Designing a minibinder against an R3H domain-containing protein from Katanobacteria

A methionine sits among leucines and isoleucines in a largely helical, hydrophobic patch of our target, an R3H domain-containing protein from Katanobacteria (perhaps just one domain of it). Every structure and outcome here is computed, and nothing has been measured.

The target sequence: MPKLSRHNNMDLKTIQELQGKVEEILQLMGVSYITPEVSFGDSEAVSVELTVSEDSEEGAGIIIGNHGETLLALEYIVALILNSGSEGEWRRVEVDIDGYRKRREQELSELAHRMAQKALESHQEIHLKPMSPADRRIVHTNLSKITGITTESDGQGRSRHIVIKPE

The starting binder, 88 residues long: MSEEEKAKALKHFKDFIEGLAPLVISVYRSKYGDDKPPTESQKKSMKKLLEAEYLSHKNKMKKKVKDEKFFEELYKLYKDQVDRINRL

The two are predicted to dock like this:
Amino acid sequence: MPKLSRHNNMDLKTIQELQGKVEEILQLMGVSYITPEVSFGDSEAVSVELTVSEDSEEGAGIIIGNHGETLLALEYIVALILNSGSEGEWRRVEVDIDGYRKRREQELSELAHRMAQKALESHQEIHLKPMSPADRRIVHTNLSKITGITTESDGQGRSRHIVIKPE
Amino acid sequence: MSEEEKAKALKHFKDFIEGLAPLVISVYRSKYGDDKPPTESQKKSMKKLLEAEYLSHKNKMKKKVKDEKFFEELYKLYKDQVDRINRL
């Protein structure tokens, strides 16, 4: 349905309620100096932009965690809250602070392109290191734009990784 | 509601109920040190949020599911996590 694909099915009240719940979680985590802004994203995802208070001497690093693992865990928890009791398709949530997601996406795009070129030049499969589902999605999206290769996921859980195959 | 749909609902609830405390604790310890247990106030707040979400899930699912075993498992997931938080 064009209308459904163009807009999410949530109203502004639902967005405001989610923002309140994210604020509550941030308080529980001891980072109330970080303020969420929940909005609709362009890709039918719900966007949560985290802002560090100007008065805080603490930066974004504490909420990002090791290799972004804390930020990803928060993202998943927020998605579980958003989709609780919902009918229909799972609505994605994207959480970002201080441009961390954008920089990560650029890093993964560069990796994807390097490894695809390596697979094409060597005529051999390339197995990427295991990575999170969110990172795999980014890599798959970038690889789908490259002619001459196919991709698949292999492994389970934390060993799950992308395999690049030259055509 | 199919058995597959019930299992998925339980998995999502399990992920939420078991994931909240590690998330909260990991950030707290990064900020204040690894050797500090959660405060009693933090434990109380986490349990209050868990209870609210448990009741919300239970009430929503009562409209869709008649299987008492489903609700027994839902309660067990919630209760086990409360017990884990109490032992922190």
């Amino acid at each position: 349905m064009p209308k459904l694909s163009r807009h999410n099915n949530m109203d502004l009240k639902t967005i405001q309620e989610l923002q309140g719940k994210v604020e509550e979680i941030l308080q529980l985590m001891g980072v109330s100096y970080i303020t969420p802004e929940v909005s609709f994203g362009d890709s039918e995802a719900v966007s949560v932009e985290l802002t560090v208070s100007e008065d805080s001497e603490e930066g974004a690093g504490i909420i990002i965690g090791n290799h972004g693992e804390t930020l990803l865990a928060l993202e998943y928890i927020v998605a579980l809250i958003l989709n609780s009791g919902s009918e229909g398709e799972w609505r994605r949530v994207e959480v970002d602070i201080d441009g961390y997601r954008k920089r990560r996406e650029q890093e993964l795009s560069e990796l994807a392109h390097r490894m695809a070129q390596k697979a094409l030049e060597s005529h051999q499969e390339i197995h990427l290191k295991p990575m999170s589902p969110a990172d795999r999605r980014i890599v798959h999206t970038n690889l789908s734009k490259i002619t001459g290769i196919t991709t698949e996921s292999d492994g389970q859980g934390r060993s799950r990784h992308i395999v690049i195959k030259p055509e | 509601m199919s058995e597959e749909e019930k299992a998925k609902a339980l998995k999502h609830f399990k992920d939420f109920i078991e994931g909240l405390a590690p998330l909260v604790i990991s950030v707290y310890r990064s900020k204040y040190g690894d050797d500090k247990p959660p405060t009693e106030s933090q434990k109380k707040s986490m349990k209050k949020l868990l209870e609210a979400e448990y009741l919300s899930h239970k009430n929503k699912m009562k409209k869709k599911v008649k299987d008492e075993k489903f609700f027994e498992e839902l309660y067990k997931l919630y209760k086990d996590q409360v017990d884990r938080i109490n032992r922190l």

The binder's first helix lays Phe16 against target Ile77, Leu80 and Ile81, and Leu23 against Met29, Ala73, Leu74 and Ile77. From its second helix, Glu53 forms a salt bridge with target Lys21. Mutations are all in the binder, and each mutant is compared with the template, the best design so far.

Under Val27→Leu and Gln42→Val, predicted affinity goes down. Leu27 keeps the valine's contacts with target Met29 and Ile62 and adds Ile63 and Thr70, while position 42 loses its faint touch on Leu28. The binder shifts, and its Asp15 gives up a hydrogen bond to target Tyr76. Either mutation could be responsible.

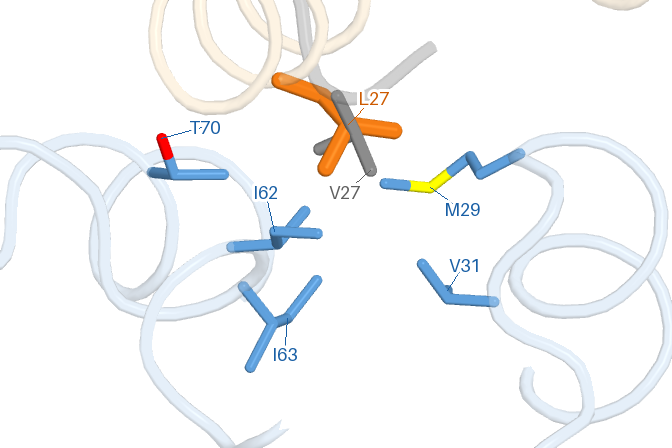
Val27→Leu near target Met29, Ile62, Ile63 and Thr70, with the old side chain gray, the new one orange and target residues blue. Throughout, dashed lines are the polar contacts of just the one model drawn; some don't hold up in repeat predictions, and the text doesn't count them.

Introducing Val27→Trp and Lys31→Leu lowers the modelled affinity. The indole leaves target Ile62 and spreads over Met29, Thr70, Ala73, Leu74 and Ile77 as the binder moves. Leu31 still meets Ile62, but cannot replace the lysine's salt bridge to Glu58 or its hydrogen bond to the Gly30 backbone. The added hydrophobic contact may not repay those losses.

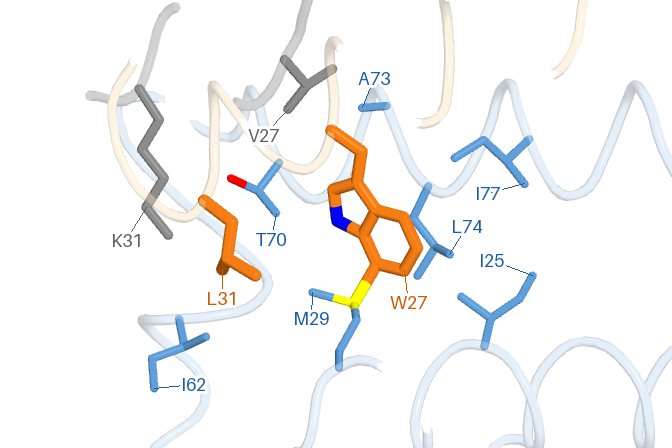
Val27→Trp and Lys31→Leu near target Met29, Ile62 and Ile77, with the old binder laid onto the new pose.

Carrying Leu20→Tyr, the binder is predicted to bind more strongly than the template. The leucine only grazes target Ile77, whereas the ring rests against it, plausibly filling spare room. The pose adjusts: binder Ser26 gains a hydrogen bond to Thr70, His12 moves from Leu80 and Trp90 toward Ser84, and Asp15 loses its bond to Tyr76. This mutant becomes the template.

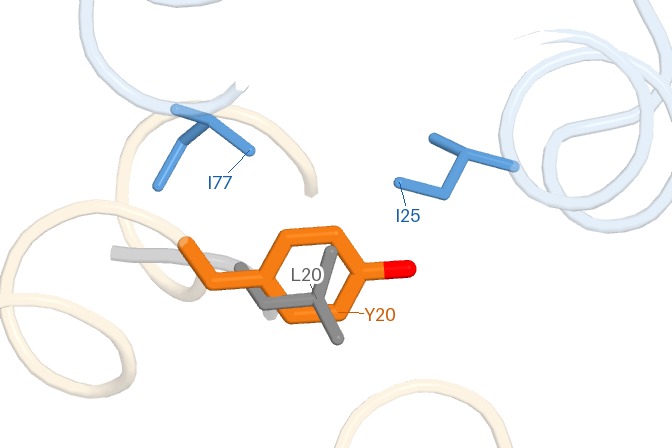
Leu20→Tyr beside target Ile25 and Ile77.

With Lys8→His and Lys31→Ala, computed affinity falls steeply. In this template, Lys8 pairs with target Glu87, and Lys31 lies on Ile62 while hydrogen-bonding to the Met29 backbone. Both replacements are shorter and make only glancing contact. The binder shifts, pulling Phe16 off target Ile77 and Leu23 off Met29, so the lysines may help hold the helix in register.

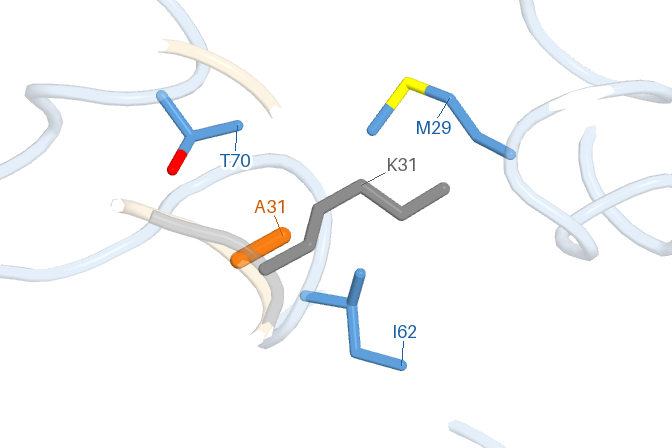
Lys31→Ala near target Met29, Ile62 and Thr70, with the old binder laid onto the new pose.

Introducing Glu53→Gln lowers the predicted affinity. The salt bridge to target Lys21 disappears, and the glutamine merely brushes Ile25. Since the two side chains are nearly the same size, the charge is probably what matters.

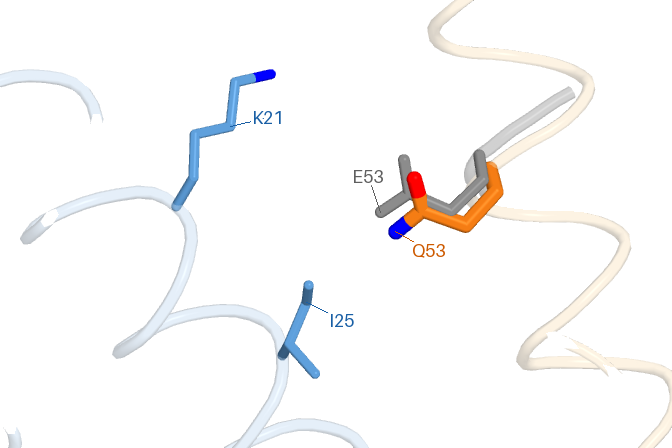
Glu53→Gln near target Lys21 and Ile25.

Carrying Phe16→Lys and Lys31→His, the binder is expected to be far weaker than the template. It cannot be placed reliably on the target, so there are no new contacts to read. Putting a charge where the phenyl ring meets target Ile77 and Ile81 is likely costly, though Lys31, with its backbone hydrogen bond, is replaced too.

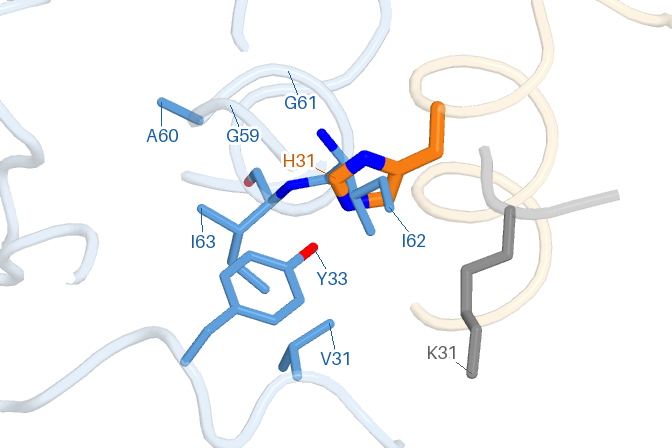
Lys31→His near target Val31, Tyr33 and Ile62, with the mutant laid onto the template's pose.

Under Phe16→Trp, modelled affinity goes down. The indole meets the same target residues, Ile77 and Ile81, and binder Tyr20 and Val24 even gain contact with Met29. The contacts don't explain the loss; perhaps the larger ring fits less comfortably.

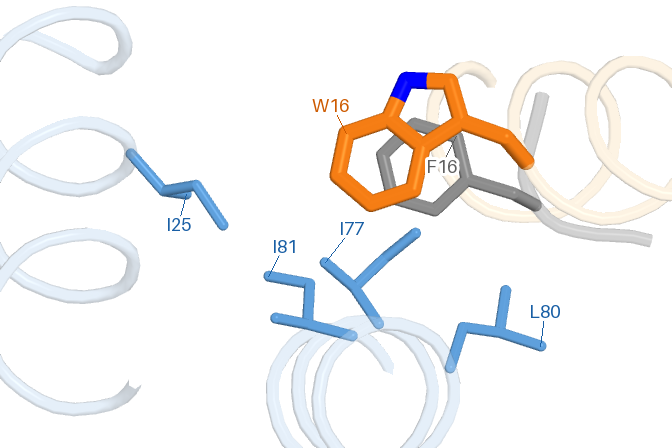
Phe16→Trp among target Ile25, Ile77, Leu80 and Ile81.

Introducing Ser56→Lys leaves predicted affinity about where it was. The serine has no lasting target contact, and the lysine reaches Glu24 to form a salt bridge. An exposed ion pair often earns little more than it costs in lost hydration and mobility, which may be the case here.

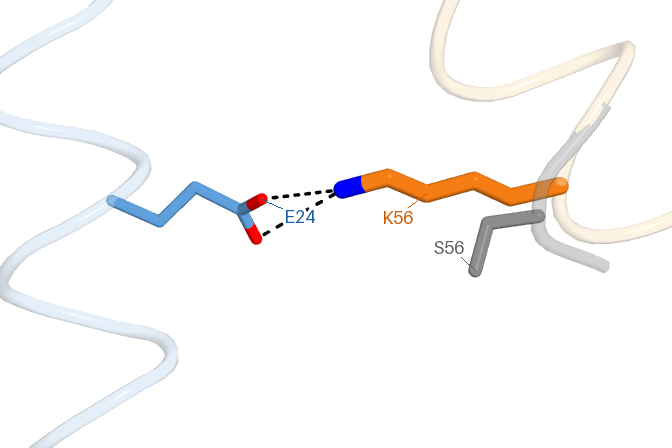
Ser56→Lys beside target Glu24.

Carrying Tyr20→Trp and Ser30→Asn, the binder is predicted to be about as strong as the template. Trp20 extends from target Ile77 to Ile25 and Met29. Asn30 keeps the serine's packing and backbone hydrogen bond at Ile62 and adds a bond to Thr70. Both seem to be accommodated, without net benefit, and neither is kept.

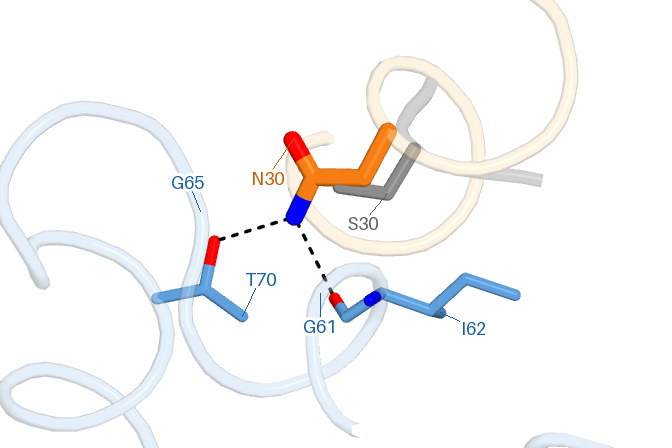
Ser30→Asn near target Gly61, Ile62, Gly65 and Thr70.

Under Val27→Trp and Glu53→Tyr, computed affinity drops sharply, and no dependable binding arrangement emerges. Tyrosine cannot form the salt bridge to target Lys21, and tryptophan is much bulkier than the valine on Met29. The lost charge has already proved costly alone, and the bulk may compound it.

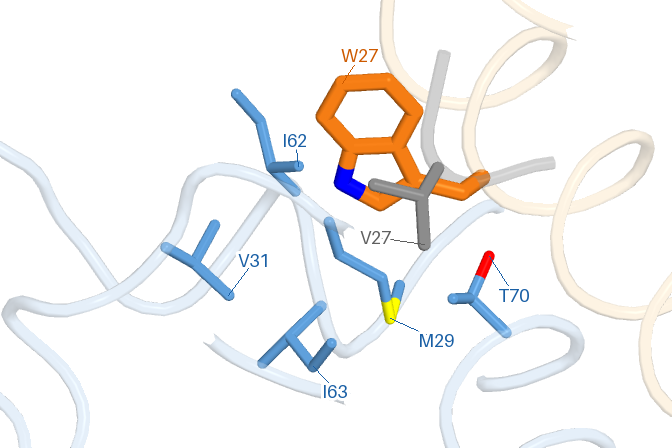
Val27→Trp near target Met29, Val31, Ile62, Ile63 and Thr70.

Introducing Val27→Ile keeps the modelled affinity much the same. Isoleucine holds on to target Met29 and also reaches Ile62, Ile63 and Thr70, while binder Tyr20 picks up Met29. Like valine it is β-branched, and the site appears to accept the extra carbon without rewarding it. Val27 stays.

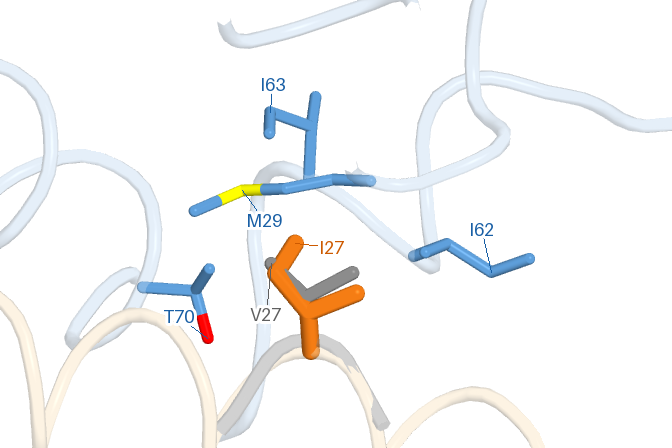
Val27→Ile among target Met29, Ile62, Ile63 and Thr70.

Carrying Gly19→Tyr and Leu23→Val, the binder is predicted to be much weaker than the template. Where glycine scarcely meets the target, tyrosine presses on Ala73, Tyr76 and Ile77, while the shorter Val23 no longer reaches Leu74. Binder Ser30 and Lys31 also lose their hydrogen bonds to the target backbone. The ring may wedge the helix away, the valine may leave a cavity, or both.

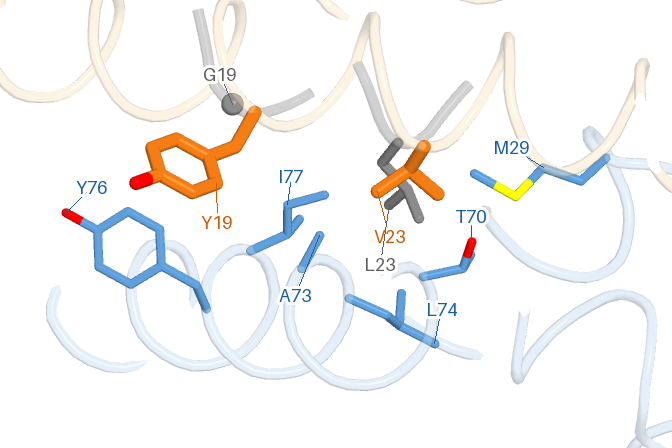
Gly19→Tyr and Leu23→Val facing target Met29, Ala73, Leu74, Tyr76 and Ile77.

Under His12→Trp and Leu49→Val, predicted affinity goes up. Trp12 preserves the histidine's hydrogen bond to the target Leu80 backbone and its contact with Ser84, and now packs against Leu80 too. Val49 stays on Leu28 but withdraws from Met29, while binder Val24 gains Met29 and Ala52 gains Leu28. The indole may cover more hydrophobic surface, and the smaller valine may let its neighbours settle closer, but their shares cannot be separated. Both mutations enter the template.

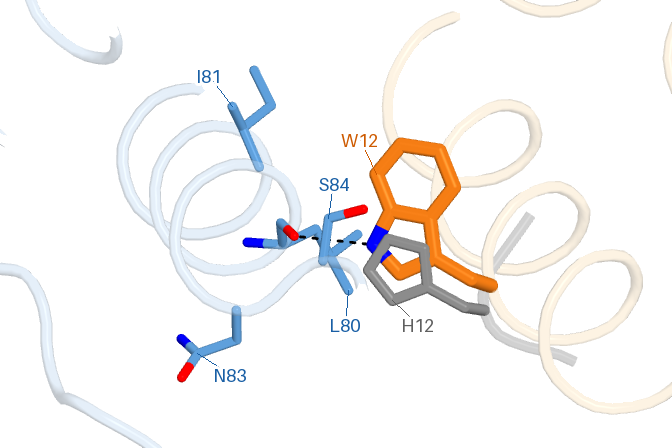
His12→Trp near target Leu80, Ile81, Asn83 and Ser84.

Introducing Phe16→Leu and Glu53→Leu greatly lowers the expected affinity. Leu16 retains target Ile77 but falls short of Ile81. Leu53 only skims Leu28, shedding the Lys21 salt bridge along with an unfavorable approach to Glu24. Binder Lys31 also loses its bond to the Met29 backbone. Poorer packing and the missing charge could both contribute.

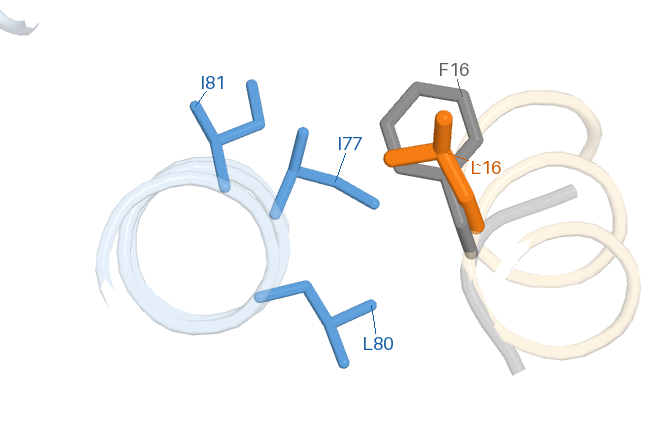
Phe16→Leu facing target Ile77, Leu80 and Ile81.

Carrying Ser26→Leu, the binder is predicted to be no different in strength from the template. It exchanges a hydrogen bond to target Thr70 for packing against Glu69 and Thr70, apparently an even trade.

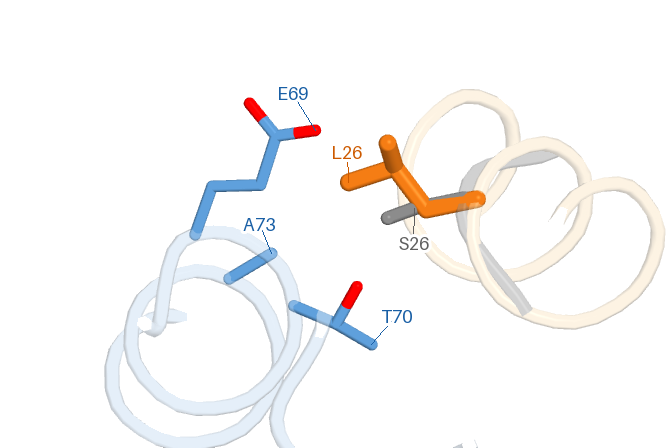
Ser26→Leu near target Glu69, Thr70 and Ala73.

Under Lys60→Glu, computed affinity holds steady. Lys60 reaches the target Ser84 backbone in the starting design, but in this template neither it nor the glutamate makes a persistent contact, which probably explains why reversing the charge matters so little.

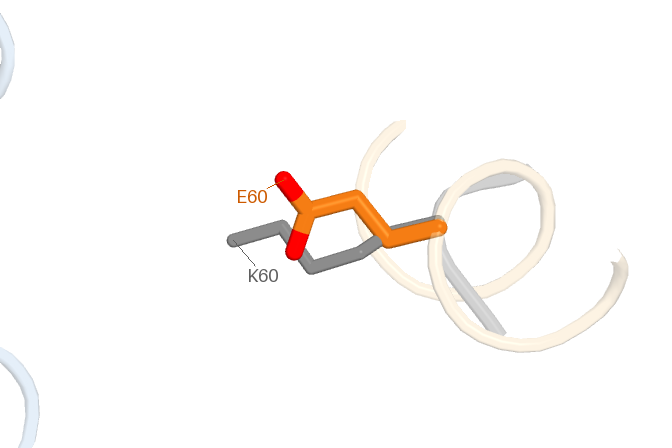
Lys60→Glu, with no target residue close enough to be drawn.

Introducing Ser30→Asn on its own leaves predicted affinity essentially unchanged. The asparagine again keeps the contacts with target Ile62 and adds a hydrogen bond to Thr70, but binder Lys31 loses its bond to the Met29 backbone. The gain and loss may cancel.

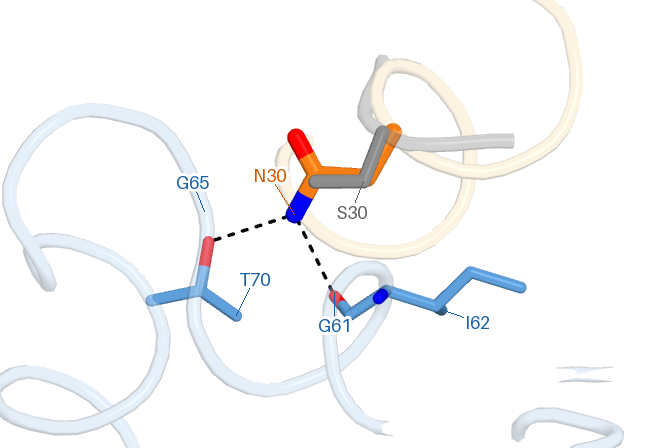
Ser30→Asn beside target Gly61, Ile62, Gly65 and Thr70.

The best design therefore carries Leu20→Tyr, His12→Trp and Leu49→Val. It has a confidently modelled interface and is predicted to bind far better than the starting binder.

Its sequence: MSEEEKAKALKWFKDFIEGYAPLVISVYRSKYGDDKPPTESQKKSMKKVLEAEYLSHKNKMKKKVKDEKFFEELYKLYKDQVDRINRL

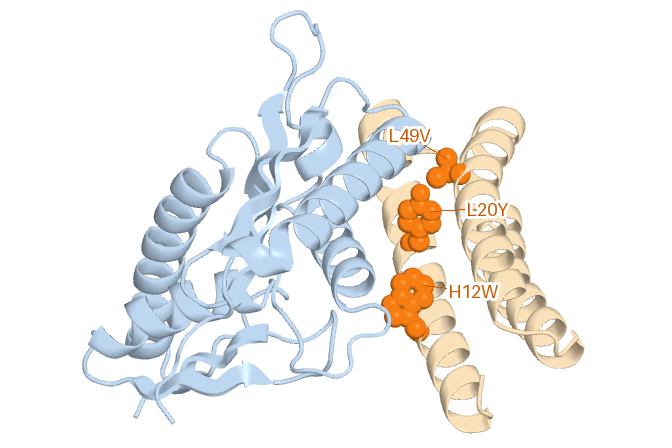
The whole final complex, with the target pale blue, the binder pale orange and side chains that differ from the start as orange spheres.

For this target, the predictions favor a helix with well-fitted hydrophobic side chains over Met29, Ile77 and their neighbours. On the binder, that means phenylalanine at 16 against target Ile77 and Ile81, a large aromatic at 20 against Ile25 and Ile77, leucine at 23 reaching Leu74, and valine or isoleucine at 27 on Met29. Tryptophan at 12, on target Leu80, is favored in combination with valine at 49, on Leu28. Around this core, the predictions favor a negative charge at binder position 53 for target Lys21 and, less certainly, lysine at 31 for the target backbone. Binder positions 26, 30, 56 and 60 tolerate the substitutions tried.

The predictions argue against enlarging Phe16 or neutralizing Glu53. On the evidence of paired mutations only, they also discourage a charged or smaller residue at 16, tryptophan at 27, bulk at 19 with a shortened residue at 23, and replacing the lysines at 8 and 31. An added contact alone is a poor guide, since several mutants gain one with no rise in predicted affinity.